Nanobody variants against Glutaredoxin-1

Target, Glutaredoxin-1: MFVVIFGRPGCPYCVRAVELSEKLTEQRDGFKFKYVDIHAEGISKADLEKTVGKPVETVPQIFVDEVHVGGYTEFEQYVRSNNLLG

Starting nanobody, numbered sequentially along the chain: AVQLQASGGGFVQPGGSLRLSCAASGFTNRNYLIGWFRQAPGKEREFVSAIYILIDETYYADSVKGRFTISRDNSKNTVYLQMNSLRAEDTATYYCAAVGFLRGPASDPSNYDYWGQGTQVTVSS

Predicted complex (target, then binder):
């Protein structure tokens, strides 16, 4: 399972998404994630909207195995619903 | 404009190796994918491998796992497909393709917007 988190500096939910992903990495063999600082990578709002496939108002934007899950709330719900920390 | 140039094809005996190159230009950031596809005469185009440049995530068709390795150089302009343990079934024209954002599986050729010219790989005794 591979998670990609698109975020930026000063984003509390981006920090929480990374913390949850670090916890998953510690507890699940074969789990990995990548945090992408959209500012540092030159990824504009328009670029991110193309990647997500719809308008984007907030960060983080999170993908699990190439599927857009949403922001932190949706990611946390995904983790809980699939018992990934159980 | 995005441009792709595939090279490195040739003739090789079964069990041999080749390295294909895909030179890519025209992307403004690293949020893009390069994919390799192949097409043999009378057959449909088939996924081989892909790499998501931004995150260095790699994808392989089951038929090539363990034999082929996709990589990129640190200059970010060239993607390589190292093909080992080649078989007659690997004979095809190989194409590199690119997309500035992934909107579905990396294995689906309809998700790729840019296509290079092919390079021929022939595996024969």
């Amino acid at each position: 399972m591979f998670v990609v988190i698109f975020g930026r500096p000063g984003c509390p939910y981006c920090v929480r998404a990374v913390e949850l992903s670090e916890k998953l990495t510690e507890q699940r063999d074969g789990f990995k994630f990548k945090y992408v600082d959209i500012h540092a990578e030159g990824i504009s709002k328009a670029d991110l909207e193309k990647t997500v496939g719809k308008p984007v108002e907030t960060v983080p934007q999170i993908f699990v195995d190439e599927v857009h899950v949403g922001g932190y709330t949706e990611f946390e719900q995904y983790v809980r619903s699939n018992n990934l920390l159980g | 404009a995005v441009q792709l140039q595939a090279s490195g094809g040739g003739f090789v005996q079964p069990g041999g190796s080749l390295r294909l190159s895909c030179a890519a230009s025209g992307f403004t950031n690293r949020n893009y994918l390069i994919g390799w596809f192949r097409q043999a005469p009378g057959k449909e185009r088939e996924f081989v491998s892909a790499i998501y440049i931004l995150i260095d995530e790699t994808y392989y068709a089951d038929s090539v796992k363990g034999r082929f390795t996709i990589s990129r150089d640190n200059s970010k302009n060239t993607v390589y497909l190292q093909m080992n343990s080649l078989r007659a079934e690997d004979t095809a024209t190989y194409y590199c393709a690119a997309v500035g954002f992934l909107r579905g599986p990396a294995s689906d050729p309809s998700n790729y917007d840019y296509w290079g010219q092919g390079t021929q790989v022939t595996v024969s005794s």

All structures and outcomes here are computed predictions, and none comes from an experiment.

Trial 1. Phe101Asp, in CDR3 of the nanobody, gives a poorer predicted binder than the starting design, which remains the baseline. Phe101 rests against Lys50 and Thr51 on a helix of the target, whereas the aspartate variant has no reliably modelled binding position. A nearby lysine might seem to invite an acid, but target Asp47 lies on the same stretch, so charge repulsion may add to the loss of packing.

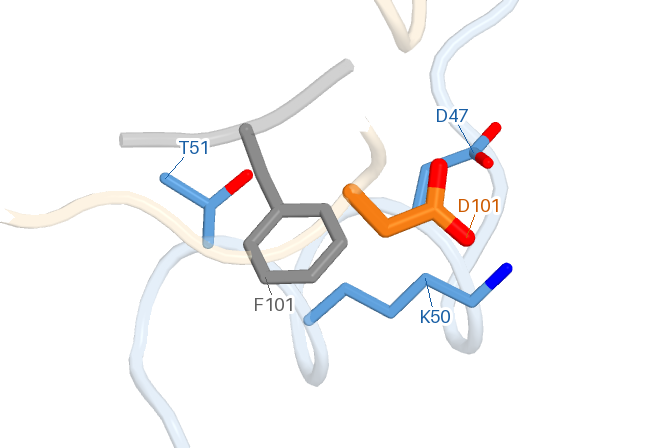
Phe101Asp overlaid on the baseline pose, with the old side chain in gray, the new one in orange, and target Asp47, Lys50 and Thr51 in blue. These views use one predicted model apiece and draw its polar contacts as dashes; only those that persist from model to model count as bonds in the text.

Trial 2. Arg30Lys in CDR1 is combined with Phe101Asp, and the pair underperforms in silico. In the baseline, Arg30 forms a salt bridge with target Glu41 and Phe101 leans on target Lys50 and Thr51. The variant cannot be placed with confidence. Lysine keeps the positive charge, and Phe101Asp is already unfavorable alone, so this trial says little about Arg30Lys itself.

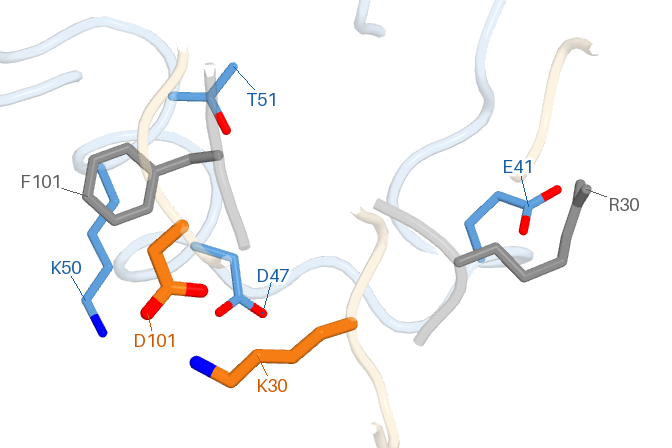
Arg30Lys and Phe101Asp overlaid on the baseline pose, with target Glu41, Asp47, Lys50 and Thr51.

Trial 3. With Phe101Tyr, the modelled interaction gets weaker. The mutation adds only a hydroxyl to the ring that lies against target Lys50 and Thr51, yet the arrangement of the complex becomes uncertain. One possibility is that the longer side chain does not fit there, or finds no partner for its hydroxyl.

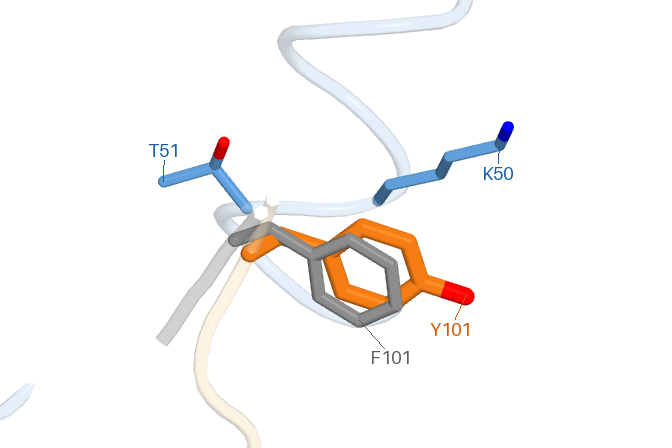
Phe101Tyr superimposed on the baseline pose, beside target Lys50 and Thr51.

Trial 4. Ser110Gly, further along CDR3, leaves predicted binding about the same. Neither serine nor glycine makes a lasting contact with the target, which is consistent with a side chain that contributes little. The baseline keeps Ser110.

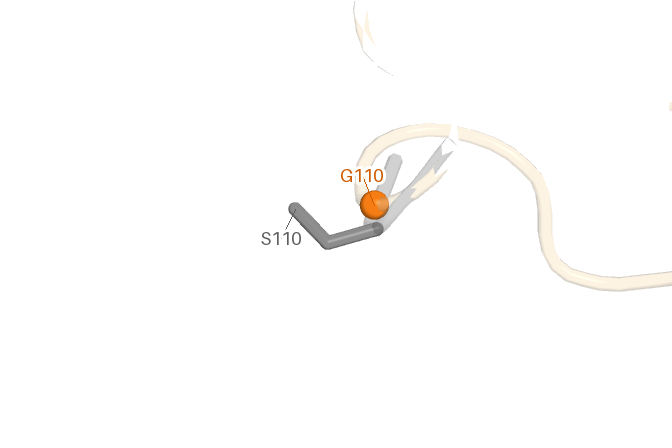
Ser110Gly, with no target residue near enough to be drawn.

Trial 5. The CDR2 mutation Leu54Trp is predicted to bind worse. Leu54 fits against target Phe6 and Val36, both on strands, and against Glu41 on a helix. With tryptophan, no dependable binding mode emerges. The patch is largely hydrophobic, so the likely problem is the size and shape of the indole ring.

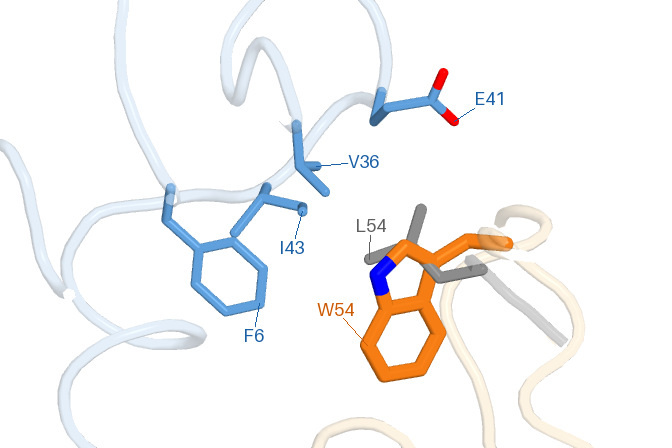
Leu54Trp with target Phe6, Val36, Glu41 and Ile43.

Trial 6. Ile55Val, at the next CDR2 position, outperforms the baseline in silico. Isoleucine contacts Phe2 and Lys34 on the target's strands, and valine keeps both while also meeting target Val4. Being shorter by a carbon may let this branched hydrophobic side chain settle closer to the sheet. Val55 is carried into the new baseline.

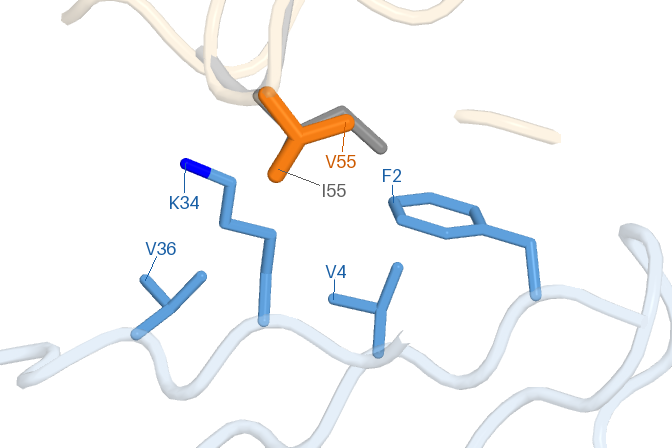
Ile55Val with target Phe2, Val4, Lys34 and Val36.

Trial 7. Arg103Ser in CDR3 makes a far poorer predicted binder. Arg103 has no persistent partner on the target in this baseline, so the contacts do not explain why the serine variant lacks a well-defined pose. The arginine may matter through its charge or its effect on loop shape.

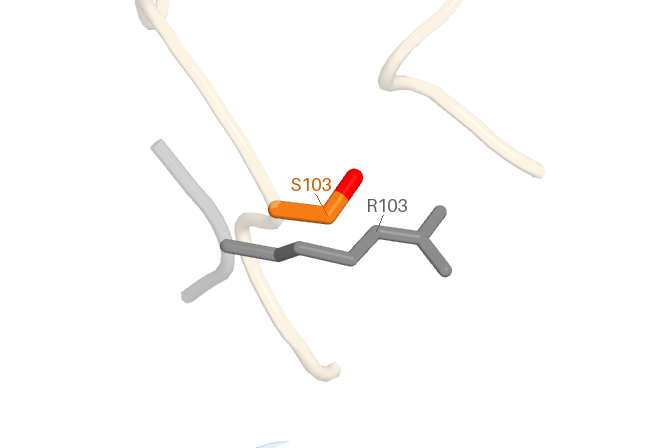
Arg103Ser overlaid on the baseline pose, with no target residue close enough to show.

Trial 8. With Leu102Thr, also in CDR3, the modelled interaction gets much weaker. Leu102 lies against Glu66 in a target loop, and the threonine variant has no trustworthy placement. Threonine is shorter, more polar and branched nearer the backbone, so it may give up packing that CDR3 relies on in this baseline.

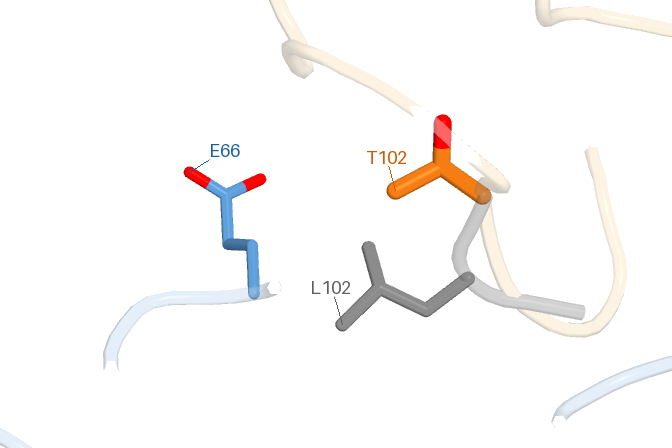
Leu102Thr superimposed on the baseline pose, beside target Glu66.

Trial 9. Leu102Thr and Arg103Ser together underperform by a wide margin in silico. The variant replaces both the leucine that meets target Glu66 and its neighbor, which has no stable contact, and its position on the target is unresolved. Each mutation is strongly unfavorable alone, and neither compensates for the other.

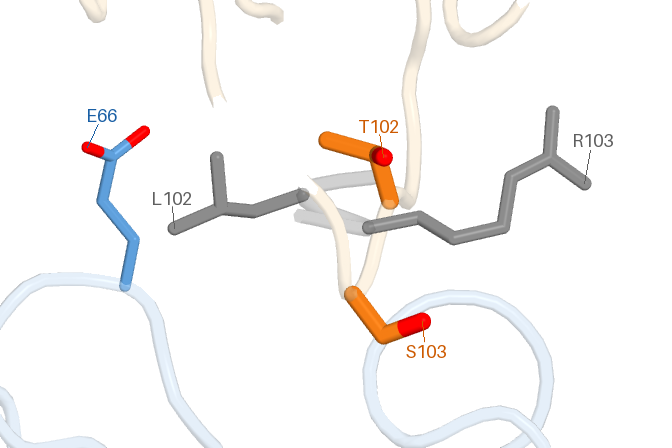
Leu102Thr and Arg103Ser overlaid on the baseline pose, with target Glu66.

Trial 10. Asn31Trp in CDR1 comes with Tyr52Met in CDR2, and the variant is predicted to bind far worse. In the baseline, Asn31 hydrogen-bonds to target Thr51, while Tyr52 only grazes target Phe6. No convincing complex is modelled after the change. Tryptophan could both break that hydrogen bond and crowd the site, but its effect cannot be separated from that of the methionine.

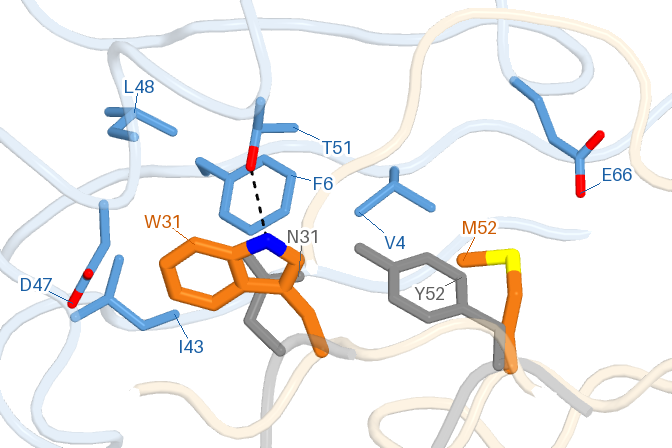
Asn31Trp and Tyr52Met among target residues including Phe6, Ile43, Thr51 and Glu66.

Trial 11. Pairing Asn29Ser in CDR1 with Arg103Ser yields a much poorer predicted binder. Asn29 makes hydrogen bonds to target Asp47 and the backbone of target Gly42, which a shorter serine may be unable to bridge. The variant's pose is too uncertain to tell, and Arg103Ser alone is enough to cause a large drop.

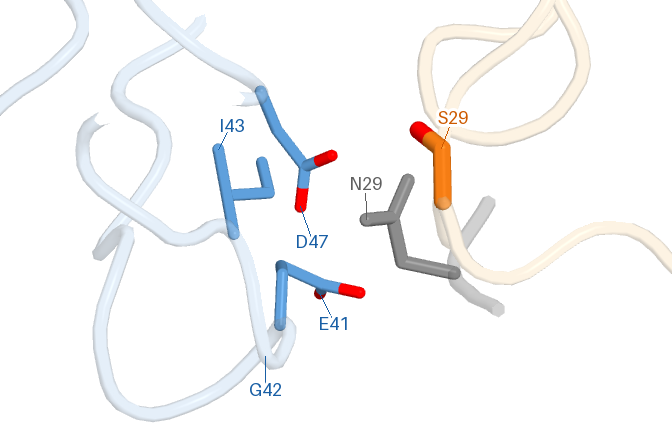
Asn29Ser overlaid on the baseline pose, with target Glu41, Gly42, Ile43 and Asp47.

Trial 12. Pro105Arg in CDR3 greatly weakens the modelled interaction. Pro105 just brushes target Glu66, and although arginine could pair with that acid, the variant finds no settled binding mode. Removing proline may loosen the loop, with nothing else in this sequence to hold the new charge in place.

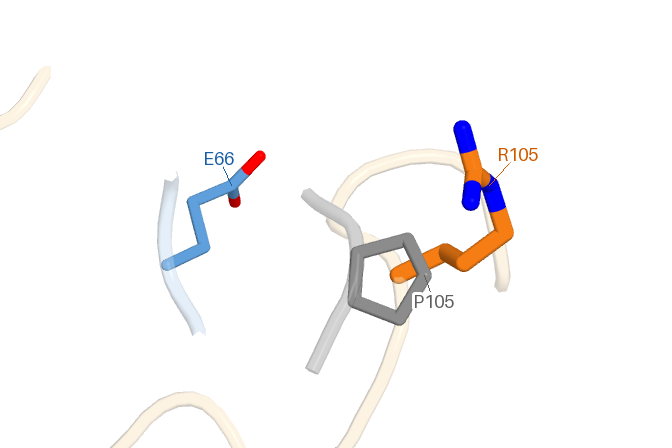
Pro105Arg superimposed on the baseline pose, beside target Glu66.

Trial 13. Tyr59Asn in CDR2 and Leu102Tyr in CDR3 together perform about level with the baseline in silico. Both original residues rest on target Glu66. Afterwards Asn59 hardly reaches it, while Tyr102 lies against target Val4 and Phe63. New hydrophobic packing may offset the reduced contact at Glu66, though neither mutation is tested alone. The pair is not carried forward.

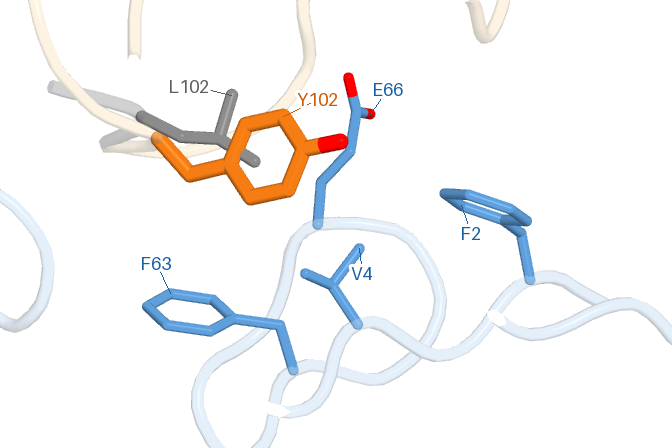
Leu102Tyr with target Phe2, Val4, Phe63 and Glu66.

Trial 14. A variant carrying Val55Trp and Leu102His is predicted to bind much worse. Val55 sits against target Phe2, Val4 and Lys34, and Leu102 against target Glu66, but their replacements cannot be located reliably on the target. Tryptophan may be too bulky for a site that prefers valine to isoleucine, and the more polar histidine may also contribute.

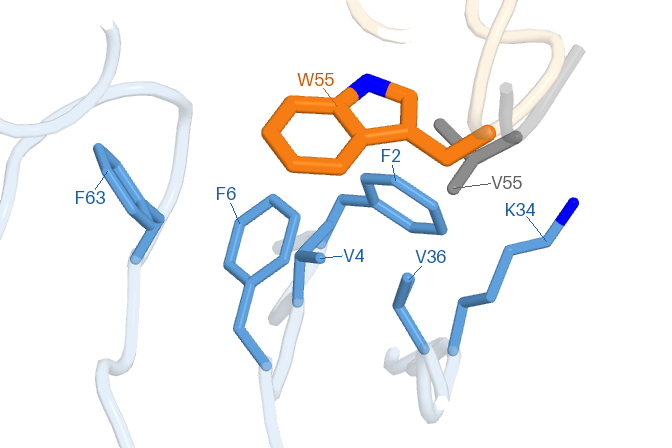
Val55Trp among target residues including Phe2, Val4, Lys34 and Phe63.

Trial 15. Pro105Arg is combined with its CDR3 neighbor Ala106Ser, and the modelled interaction gets stronger. Proline and alanine only skim target Glu66. Arg105 now forms a salt bridge with it and hydrogen-bonds to the backbone of target Asp65, while Ser106 hydrogen-bonds to Glu66 through both backbone and side chain. The nanobody's Leu102 loses its packing on that glutamate. Ser106 is the only difference from trial 12, so it plausibly anchors the loop where the arginine can be useful, although serine alone is untested. Both mutations join the baseline.

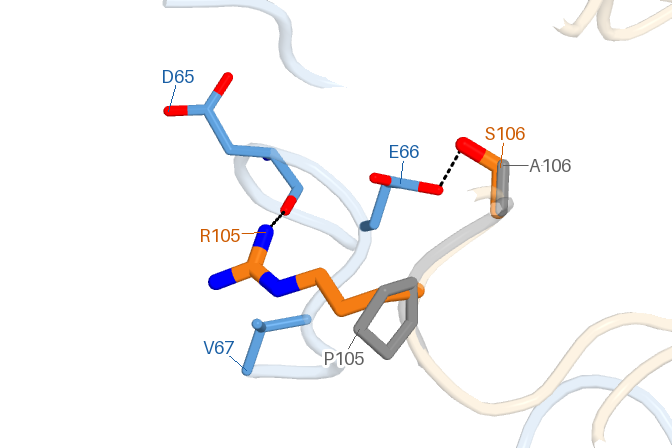
Pro105Arg and Ala106Ser with target Asp65, Glu66 and Val67.

Trial 16. Phe101Asn with Leu102Thr gives a better predicted binder. Where Phe101 lies against target Lys50 and Thr51, Asn101 sits against target Asp47 and Lys50 and hydrogen-bonds to Asp47. A neutral amide can donate a hydrogen bond to that acid, which the charged aspartate of trial 1 cannot. Position 102 only grazes target Thr51 before and after. Threonine may be tolerated now, unlike in trial 8, because the leucine has already left target Glu66. Neither mutation is isolated in this background, and both are carried forward.

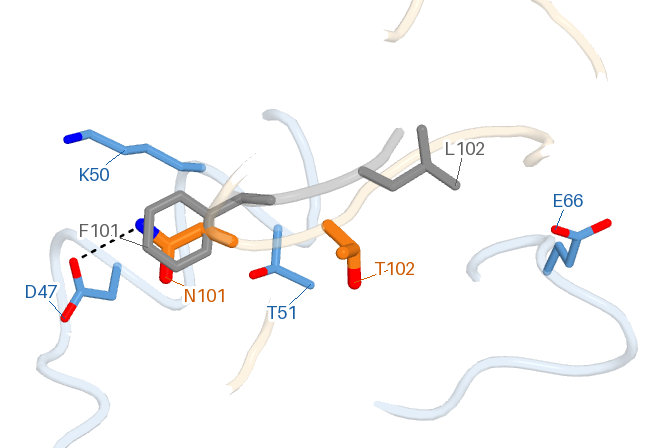
Phe101Asn and Leu102Thr with target Asp47, Lys50, Thr51 and Glu66.

Trial 17. Arg103Ser, made on the current baseline, underperforms heavily in silico. Here Arg103 presses against target Thr51, whereas serine makes only glancing contact with target Lys50, Thr51, Val52 and Gly53. Lost packing may be part of the cost. The mutation is also damaging in trial 7, where that contact is absent, so charge or loop shape probably matters too.

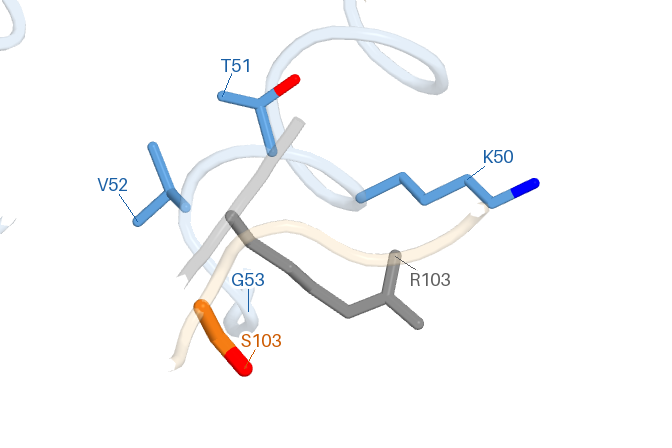
Arg103Ser with target Lys50, Thr51, Val52 and Gly53.

Trial 18. Gly104Lys in CDR3 is predicted to bind better. Lysine, like glycine, scarcely meets target Glu66, and the contacts change elsewhere. The nanobody's Asn29 gains a hydrogen bond to the backbone of target Gly42, and the backbone of its Gly100 gains one to target Lys50. Meanwhile its Glu57 loses a salt bridge with target Lys32 and comes close to the like-charged target Asp65. The net benefit may come from a less flexible loop that seats the nanobody differently, or from added positive charge near an acidic patch. Lys104 enters the baseline.

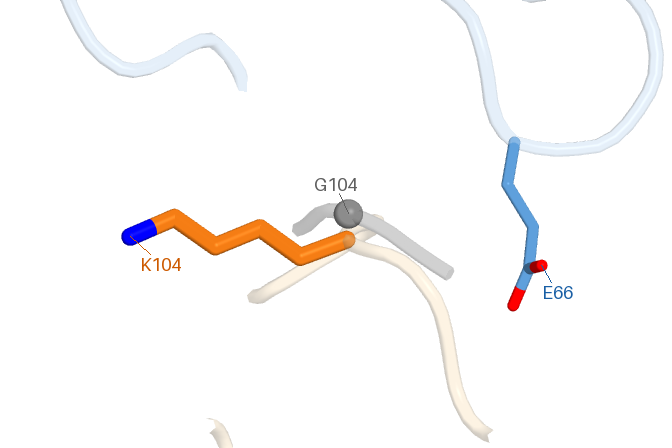
Gly104Lys beside target Glu66.

Trial 19. With Glu57Pro in CDR2, the modelled interaction becomes far weaker, and the baseline stands. Glu57 lies against target Phe2 and near target Asp65. Proline would remove the apparent repulsion, yet the variant has no credible pose. It also restricts the backbone and lacks an amide hydrogen, so it may distort the part of CDR2 that meets the target's strands.

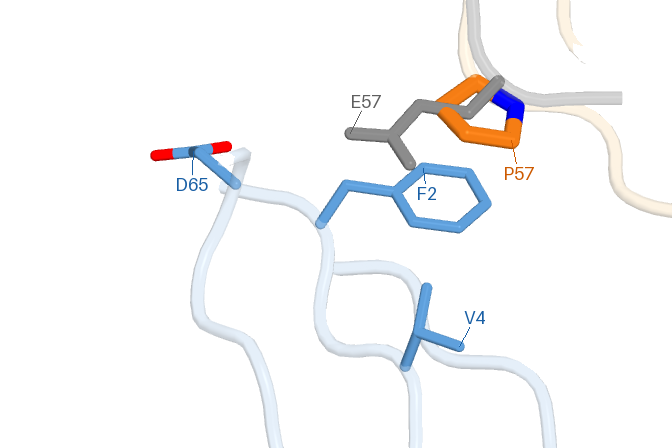
Glu57Pro overlaid on the baseline pose, with target Phe2, Val4 and Asp65.

The best design overall is the one from trial 18, a far better predicted binder than the start, with a confidently modelled interface. It carries Ile55Val, Phe101Asn, Leu102Thr, Gly104Lys, Pro105Arg and Ala106Ser.

Final nanobody: AVQLQASGGGFVQPGGSLRLSCAASGFTNRNYLIGWFRQAPGKEREFVSAIYILVDETYYADSVKGRFTISRDNSKNTVYLQMNSLRAEDTATYYCAAVGNTRKRSSDPSNYDYWGQGTQVTVSS

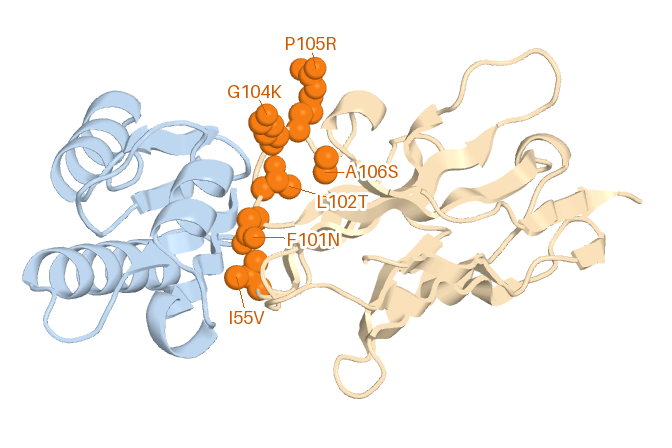
The whole final complex, with the target in pale blue, the nanobody in pale orange, and side chains that differ from the start as orange spheres.

On the strands of Glutaredoxin-1, the predictions favor compact hydrophobic side chains from CDR2: Leu54 against target Val36 and the nearby helical Glu41, and Val55 against target Phe2, Val4 and Lys34. Along the target's stretch from Glu41 to Thr51, they favor polar partners. Arg30 pairs with target Glu41, and the neutral amides Asn29, Asn31 and Asn101 hydrogen-bond to target Asp47 or Thr51, although the CDR1 positions are never mutated alone. Target Lys50 is held by the nanobody's Asp113 and the backbone of its Gly100.

Around the target's acidic Asp65 and Glu66, the predictions favor positive charge supported by hydrogen-bond donors. This means Lys104, and Arg105 together with Ser106, while Tyr52 and Tyr59 lie against the glutamate. Arginine is strongly preferred to serine at 103, and in the final model it contacts target Val4, Phe6, Thr51 and Phe63 and hydrogen-bonds to the backbone of target Asp65.

The predictions disfavor tryptophan at nanobody position 54, and possibly at 31 and 55, as well as aspartate or tyrosine at 101 and proline at 57. They also favor judging neighboring CDR3 mutations together, since Pro105Arg and Leu102Thr each do badly alone on an earlier baseline, yet both belong to the best predicted binder.